An exposed strand edge flanked by hydrophobic side chains poses a double chemical problem: its backbone offers hydrogen bonds, while its surroundings offer greasy surface to bury. The target, a UspA domain-containing protein from Actinomycetes, presents such a site between a partly charged helix and a loop.

The target sequence, possibly one domain of the protein, is MTVAVAHHDSPEGHAALRAGAELARRLGGDLAILHVLDDDLTGDVEAARLDAGGRVARAIEGLGEEIRHSVHVVAAGGDVAQALIDLSTESDAEMLVIGSRRRSPVGKLLMGSVVQRVVLDSPVPVLVVKP

The starting design, an 89-residue minibinder, is HSEKPKITVTVDEDGFITIEVENLPKNTILRARITTKDGEEFELFVKSPNAFPFVKYKSPDGKPIAKVIIELNDAGEGNFKKVLLKVVQ

The predicted pose of the binder on its target:
Amino acid sequence: MTVAVAHHDSPEGHAALRAGAELARRLGGDLAILHVLDDDLTGDVEAARLDAGGRVARAIEGLGEEIRHSVHVVAAGGDVAQALIDLSTESDAEMLVIGSRRRSPVGKLLMGSVVQRVVLDSPVPVLVVKP
Amino acid sequence: HSEKPKITVTVDEDGFITIEVENLPKNTILRARITTKDGEEFELFVKSPNAFPFVKYKSPDGKPIAKVIIELNDAGEGNFKKVLLKVVQ
């Protein structure tokens, strides 16, 4: 049982990490932490991966609890939603957790473009959490 | 098949939410709007619920669940329509 979390260094990304970690623990499973680097990186991608990995590690320590996890950092190449879906599939995730600041409008599936794409395209259930 | 859709939501004493789904049309998006007793909301989305006829999920922050609203939408065709309300005592 693997729970994937779409994480970035923001209130909604931290909320997703907390929710994903708690859910994985309650389900007796593993946490796959997915971090997609900014589009069109112009610098050293490996240095960016290491920096992101360090920030994720600090976020995990900030949870104050241990959980079996893996960290996956990739560059999006222009499509963040697809990168998240690909990473979750590669991790054999049974659920994907993602953060959003916006509530879905009544009657419509309109959130943010990445969250909407993930909900529409994910082959697994998607849990959307708020900060 | 022309059987009626059936959706069952249970919340057990350990706080697990189980959503069972039968006979939904293809390309249906299920949205579960889950409200905790202190008023926080979470949304669970399942596209093509018949491929996942059973979804087990637990409150991510451990707070007790007050209610679950199930809504359905034909993927991108229309509005979400409320089809079930489960209130937890």

All structures and effects here come from computational prediction of the interface, not from measurement. Each candidate adds mutations to the binder that is the running best, initially the starting design.

Does predicted binding go up, go down or stay flat with Y57->F? Up. In the binder's fifth strand, Y57 lies against target L23, M95 and L127, and phenylalanine keeps the contacts with M95 and L127. The mutation removes only a hydroxyl, which suggests that this hydrophobic patch prefers a ring with no polar group to bury. F57 is carried forward.

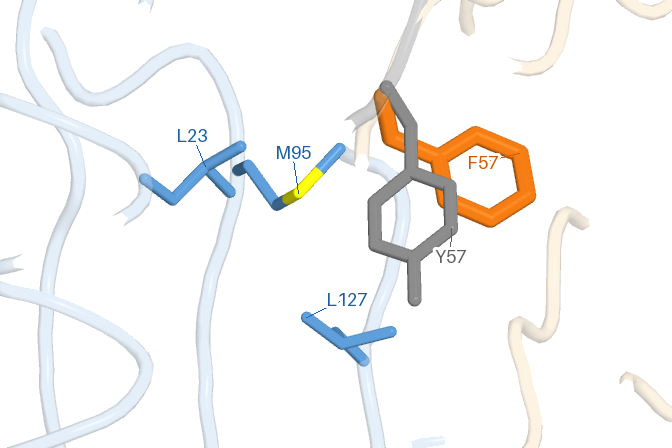
Y57->F is shown beside target L23, M95 and L127, with the old side chain gray, the new one orange and target residues blue. Dashes in these pictures mark polar contacts in a single prediction; the text counts only contacts that most of the models share.

Suppose F16->D, I29->L, E41->Q and N50->M are added. Is the result expected to be a poorer binder? No, a better one. In the third strand, L29 rests on target V119, which isoleucine only grazes. The other mutations give up contacts: F16 with target R26 and L27, E41 with target R103, and N50 with target S122 and P123. Closer hydrophobic packing by leucine may contribute, but its share is not isolated. All four mutations enter the running best.

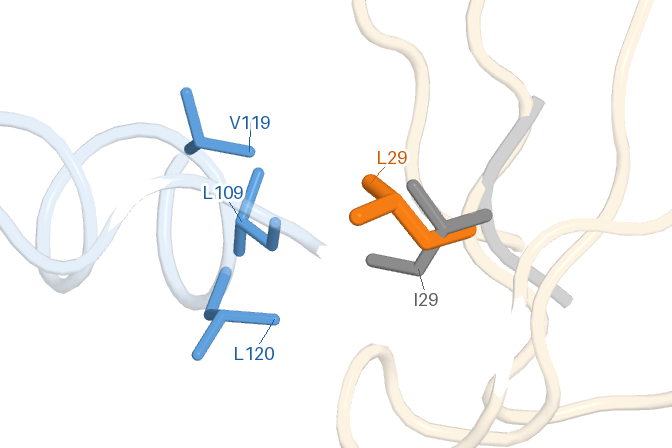
I29->L is shown with target L109, V119 and L120.

Weaker or stronger in the prediction: the binder with D14->E, Q41->I, E43->K and K58->D? Weaker. Binder K58 sits in a loop near the similarly charged target R26. Aspartate makes a salt bridge there, but also approaches the negative target E22, perhaps exchanging one repulsion for another. Binder K43 keeps its backbone bond to target V128, and I41 has no lasting contact. No single cause stands out, and the candidate is dropped.

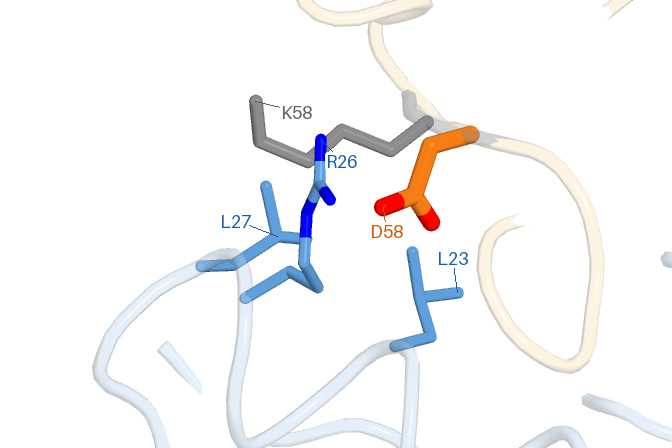
K58->D is shown with target L23, R26 and L27.

Do R33->W, K58->R, P60->Y and D61->G strengthen modelled binding? No, it gets weaker. Binder R58 remains a positive charge beside target R26, while Y60 leans on target A19 in place of proline's contact with L127. Binder W33 reaches target S104, and the G61 backbone bonds to target E22. Losing a proline and gaining a glycine may loosen the loop enough to outweigh these additions.

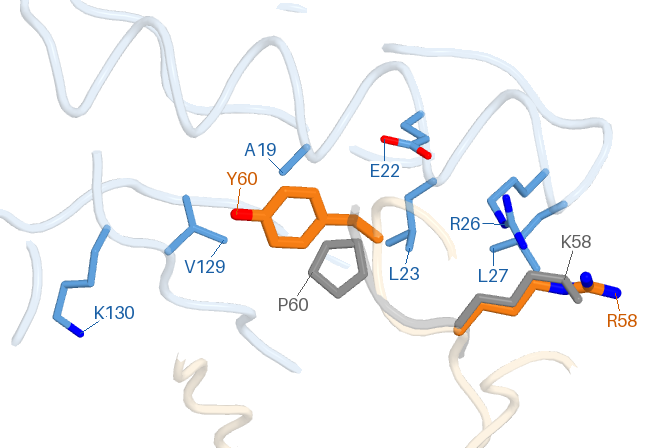
P60->Y and K58->R are shown with target A19, E22, R26 and L27.

Up, down or flat: where do L44->E and F80->W take predicted binding? Far down. In the running best, L44 of the fourth strand covers target L127, while loop residue F80 lies on target K108 and L109 and shares a backbone bond with G107. The candidate cannot be placed reliably on the target, so its contacts are unknown. Burying a carboxylate is a plausible penalty, though the bulkier tryptophan may also fit badly.

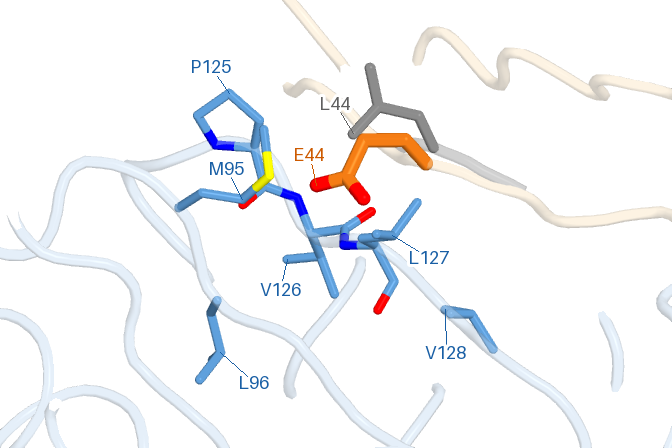
L44->E is laid onto the earlier design's pose, near target M95, P125 and L127.

If R33->E, E43->R, F45->L and V55->I are present, is the binder predicted to be poorer? Yes, much poorer. Binder F45 normally pairs its backbone with target V126 and sets its ring among target L109, V119 and V128, while V55 touches target P125. No dependable arrangement emerges for the candidate. Leucine might underfill the ring's space, but the accompanying charge reversals and the larger I55 could also matter.

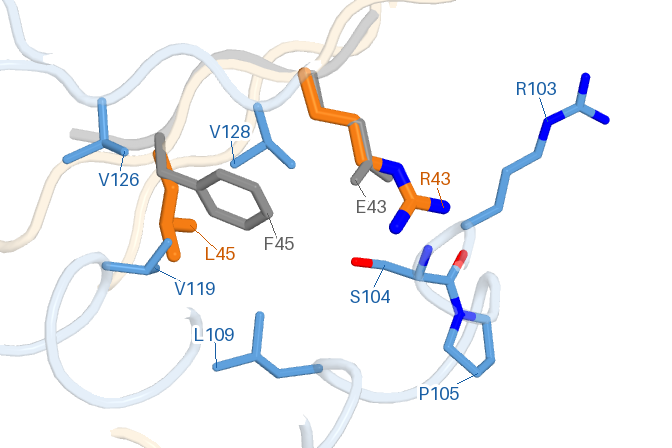
F45->L and E43->R are laid onto the earlier design's pose, near target R103, L109, V119 and V128.

Is computed binding weaker or stronger with L29->R and E43->Q? Weaker. Binder position 29 moves from target V119 to L120, and the whole binder shifts, although Q43 preserves the backbone bond to target V128. A long, charged arginine probably suits this hydrophobic stretch of helix less well than leucine, but the lost charge at binder position 43 cannot be ruled out.

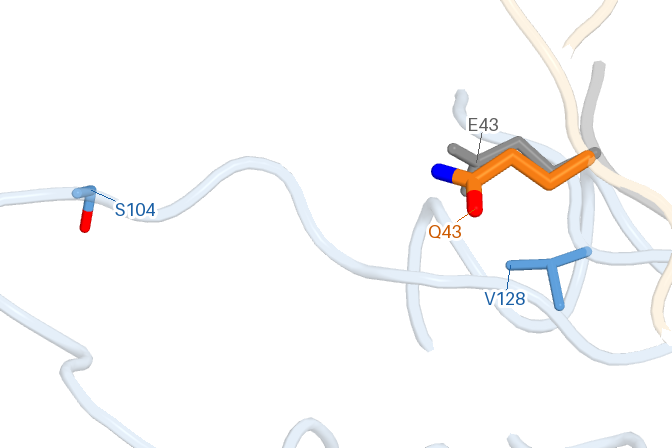
E43->Q is shown with target S104 and V128.

Does the combination V21->A, L29->I, Q41->E and P53->L strengthen predicted binding? No, it becomes much weaker. Binder I29 loses leucine's hold on target V119 and only brushes L120, and a salt bridge from binder E41 to target K130 does not compensate. Binder positions 21 and 53 have no consistent target contact before or after. The contacts hardly explain so large a fall, and changes within the binder's fold may contribute.

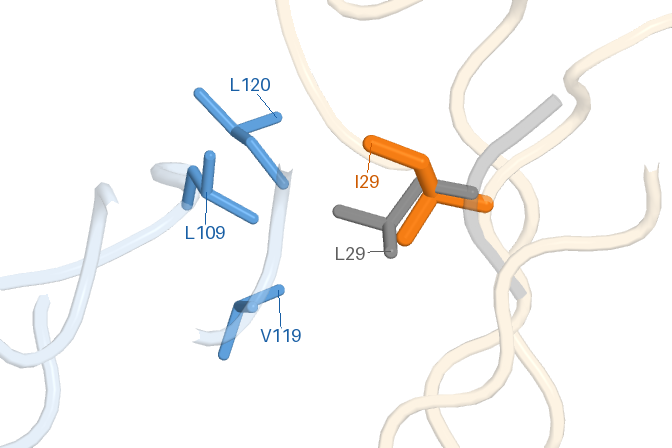
L29->I is shown with target L109, V119 and L120.

With R31->M alone, is expected binding up, down or flat? Down. From the binder's third strand, R31 donates hydrogen bonds to target S104 and the backbone of V106. Methionine is also long and flexible, but its side chain has no donor, and it scarcely reaches S104. The target loop therefore seems to need a polar partner here.

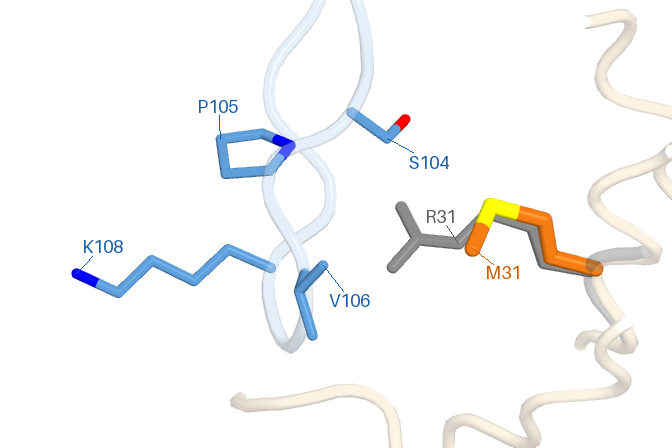
R31->M is shown with target S104, P105, V106 and K108.

Suppose the mutation is V55->A. Does the prediction make this a poorer binder? Yes, a poorer one. Both valine and alanine touch target P125 from the binder's fifth strand, but alanine offers less hydrophobic surface. Binder P60 also loses target L127. Thinner packing is a likely explanation, since a contact can persist while burying less.

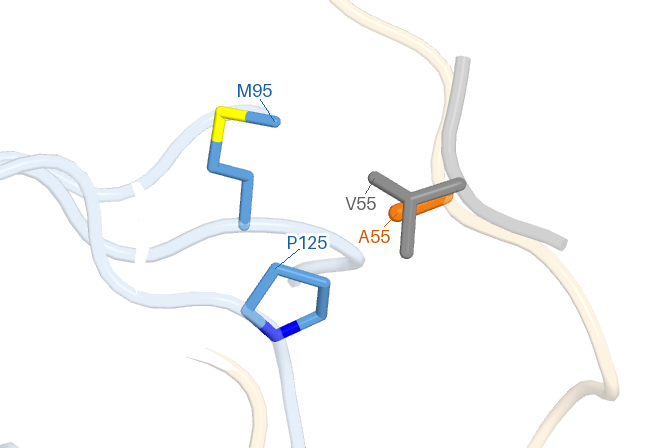
V55->A is shown with target M95 and P125.

Weaker or stronger, as modelled: the candidate with K47->I and G76->R? Much weaker. In the running best, K47 donates a hydrogen bond to the backbone of target L120, and G76 lies just within reach of target L109 and L120. Isoleucine cannot make that bond, and arginine may crowd the space glycine leaves open. Both ideas remain inferences, because the candidate's position on the target is uncertain.

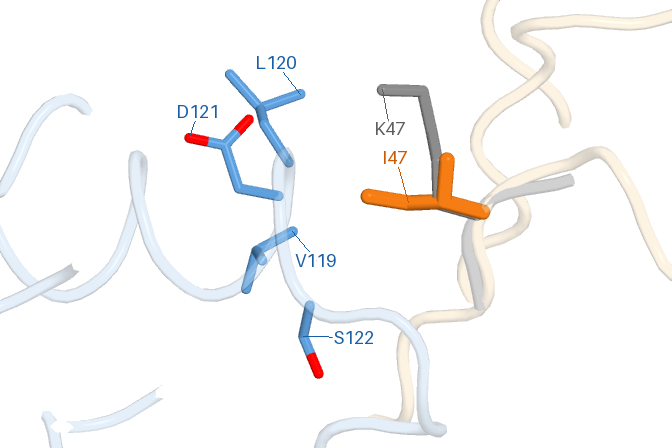
K47->I is laid onto the earlier design's pose, near target V119, L120, D121 and S122.

Do G39->S, F42->L, V55->N and E71->R strengthen computed binding? No, they weaken it. Binder position 42 trades target V129 for L127, and the polar N55 lets go of target P125. The binder shifts, bringing its M50 against target P123, V124 and P125, while S39 and R71 find no stable partner. Losing valine's packing is a reasonable suspect, given the result with alanine.

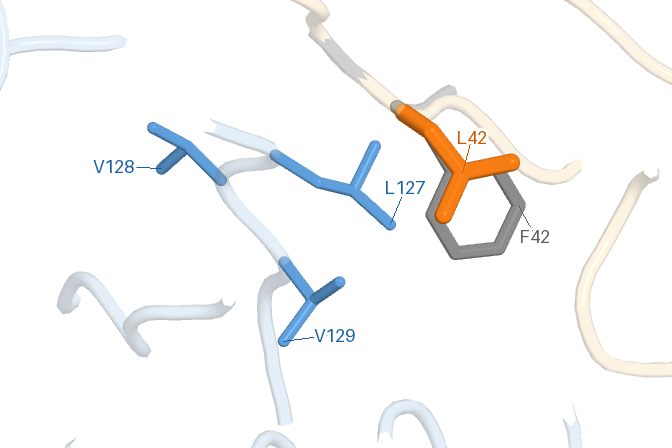
F42->L is shown with target L127, V128 and V129.

Do D14->E and R31->Q send predicted binding up or down, or leave it flat? Down. Binder D14 has only a glancing contact with target R26 to lose, whereas Q31 forfeits arginine's hydrogen bonds to target S104 and V106. Glutamine can donate such bonds but may be too short here. That reading agrees with the methionine result, although E14 may share the cost.

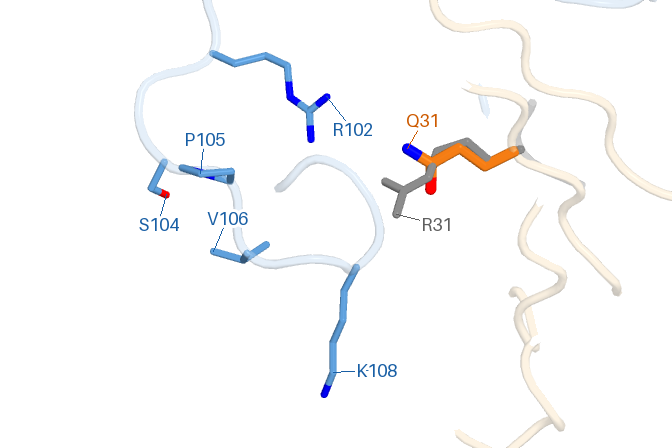
R31->Q is shown with target S104, P105, V106 and K108.

Imagine R33->V, E43->L, V55->L and F80->M together. Is a poorer binder expected? Yes, a poorer one. Binder L43 retains the backbone bond to target V128, and L55 still meets target P125. Binder M80, however, loses phenylalanine's grip on target G107, K108 and L109. A broad, rigid ring may help seat this loop, though the other mutations leave that unproven.

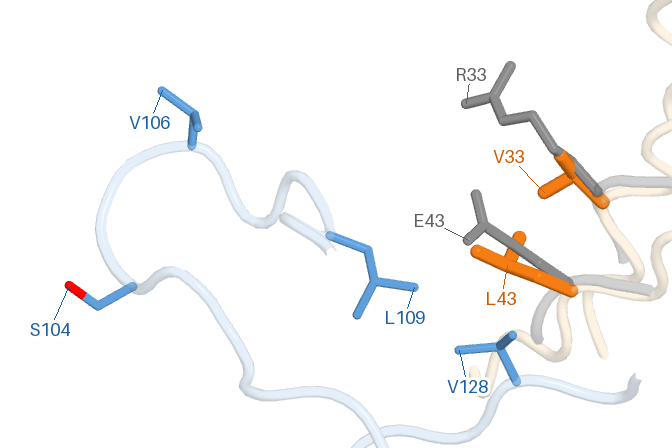
E43->L and R33->V are shown with target S104, V106, L109 and V128.

Is modelled binding weaker or stronger after the reversal F57->Y? Weaker. The binder's ring moves its contact from target M95 to L127, and binder P60 loses its own contact with L127. This exchange has now been isolated in both directions, in different backgrounds, supporting the idea that a hydroxyl is unwelcome on this patch.

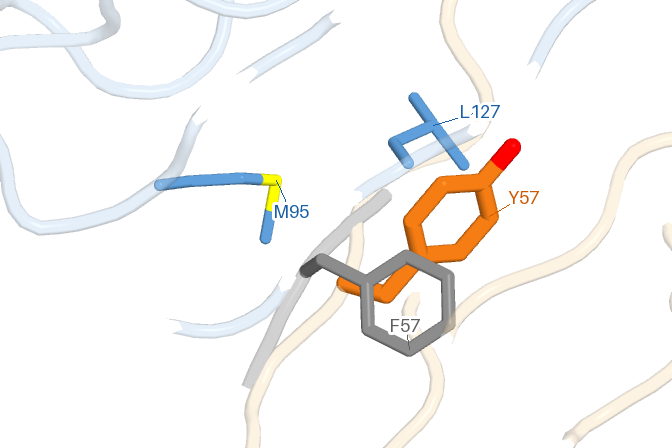
F57->Y is shown with target M95 and L127.

Do K47->E, F57->W, G76->D and N79->K strengthen expected binding? No, it gets far weaker. Binder E47 cannot donate lysine's hydrogen bond to the backbone of target L120. The larger W57 settles on target L127 instead of M95, and binder V55 parts from target P125, while D76 and K79 have little or no contact. The missing donor and the oversized ring may both contribute.

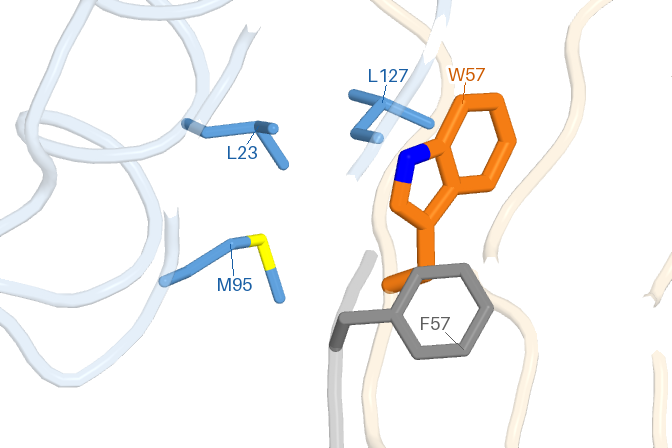
F57->W is shown with target L23, M95 and L127.

Up, down or flat: how do D16->I and K58->S affect predicted binding? Up. In the binder's second strand, I16 lies against target R26, where aspartate has no lasting contact. Binder S58 still touches R26 but no longer puts a positive charge beside it. Added packing and relieved repulsion are both plausible, and their shares cannot be separated. This candidate becomes the running best.

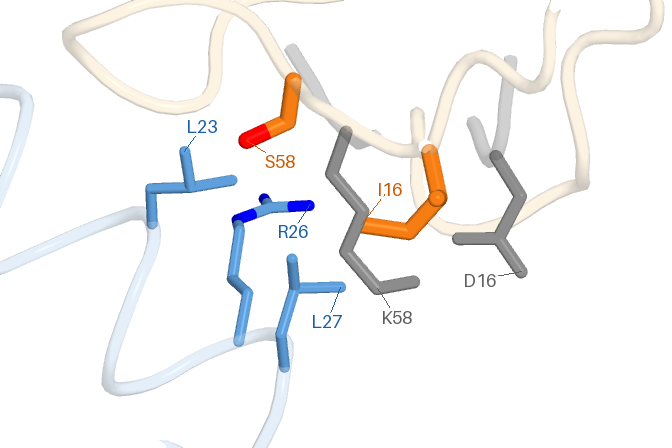
K58->S and D16->I are shown with target L23, R26 and L27.

That candidate is also the best overall, with a confidently modelled interface and far better predicted binding than the start. Relative to the starting design, it carries F16->I, I29->L, E41->Q, N50->M, Y57->F and K58->S.

Its sequence is HSEKPKITVTVDEDGIITIEVENLPKNTLLRARITTKDGEQFELFVKSPMAFPFVKFSSPDGKPIAKVIIELNDAGEGNFKKVLLKVVQ

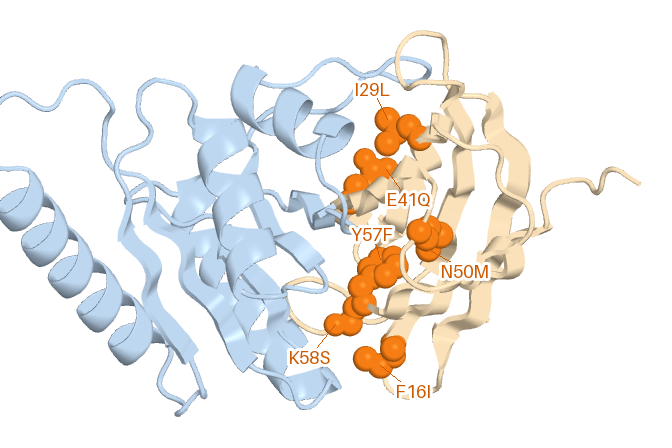
The final complex is shown with the target pale blue, the binder pale orange and the side chains that differ from the start as orange spheres.

For this target, the predictions favor a binder strand that pairs with the exposed edge, joining the backbones of binder E43 and F45 to target V128 and V126. Hydrophobic side chains surround that pairing. On one side, binder F42, L44, V46, V55 and F57 cover target L23, M95, P125 and L127. On the other, binder F45 and L29 meet target V119, and F45 and F80 meet target L109. Single mutations give the clearest preferences: phenylalanine over tyrosine at binder position 57, valine over alanine at 55, and arginine over methionine at 31.

At the rim, the predictions favor long hydrogen-bond donors, with binder R31 reaching the target loop around S104 and binder K47 reaching the backbone of target L120. Beside target R26, the uncharged binder pair I16 and S58 fares best, and added salt bridges do not guarantee a gain. The predictions argue against removing those donors and, more tentatively because the mutations come in groups, against charge at binder positions 29 and 44, loss of the rings at 42, 45 and 80, or a charged replacement for G76.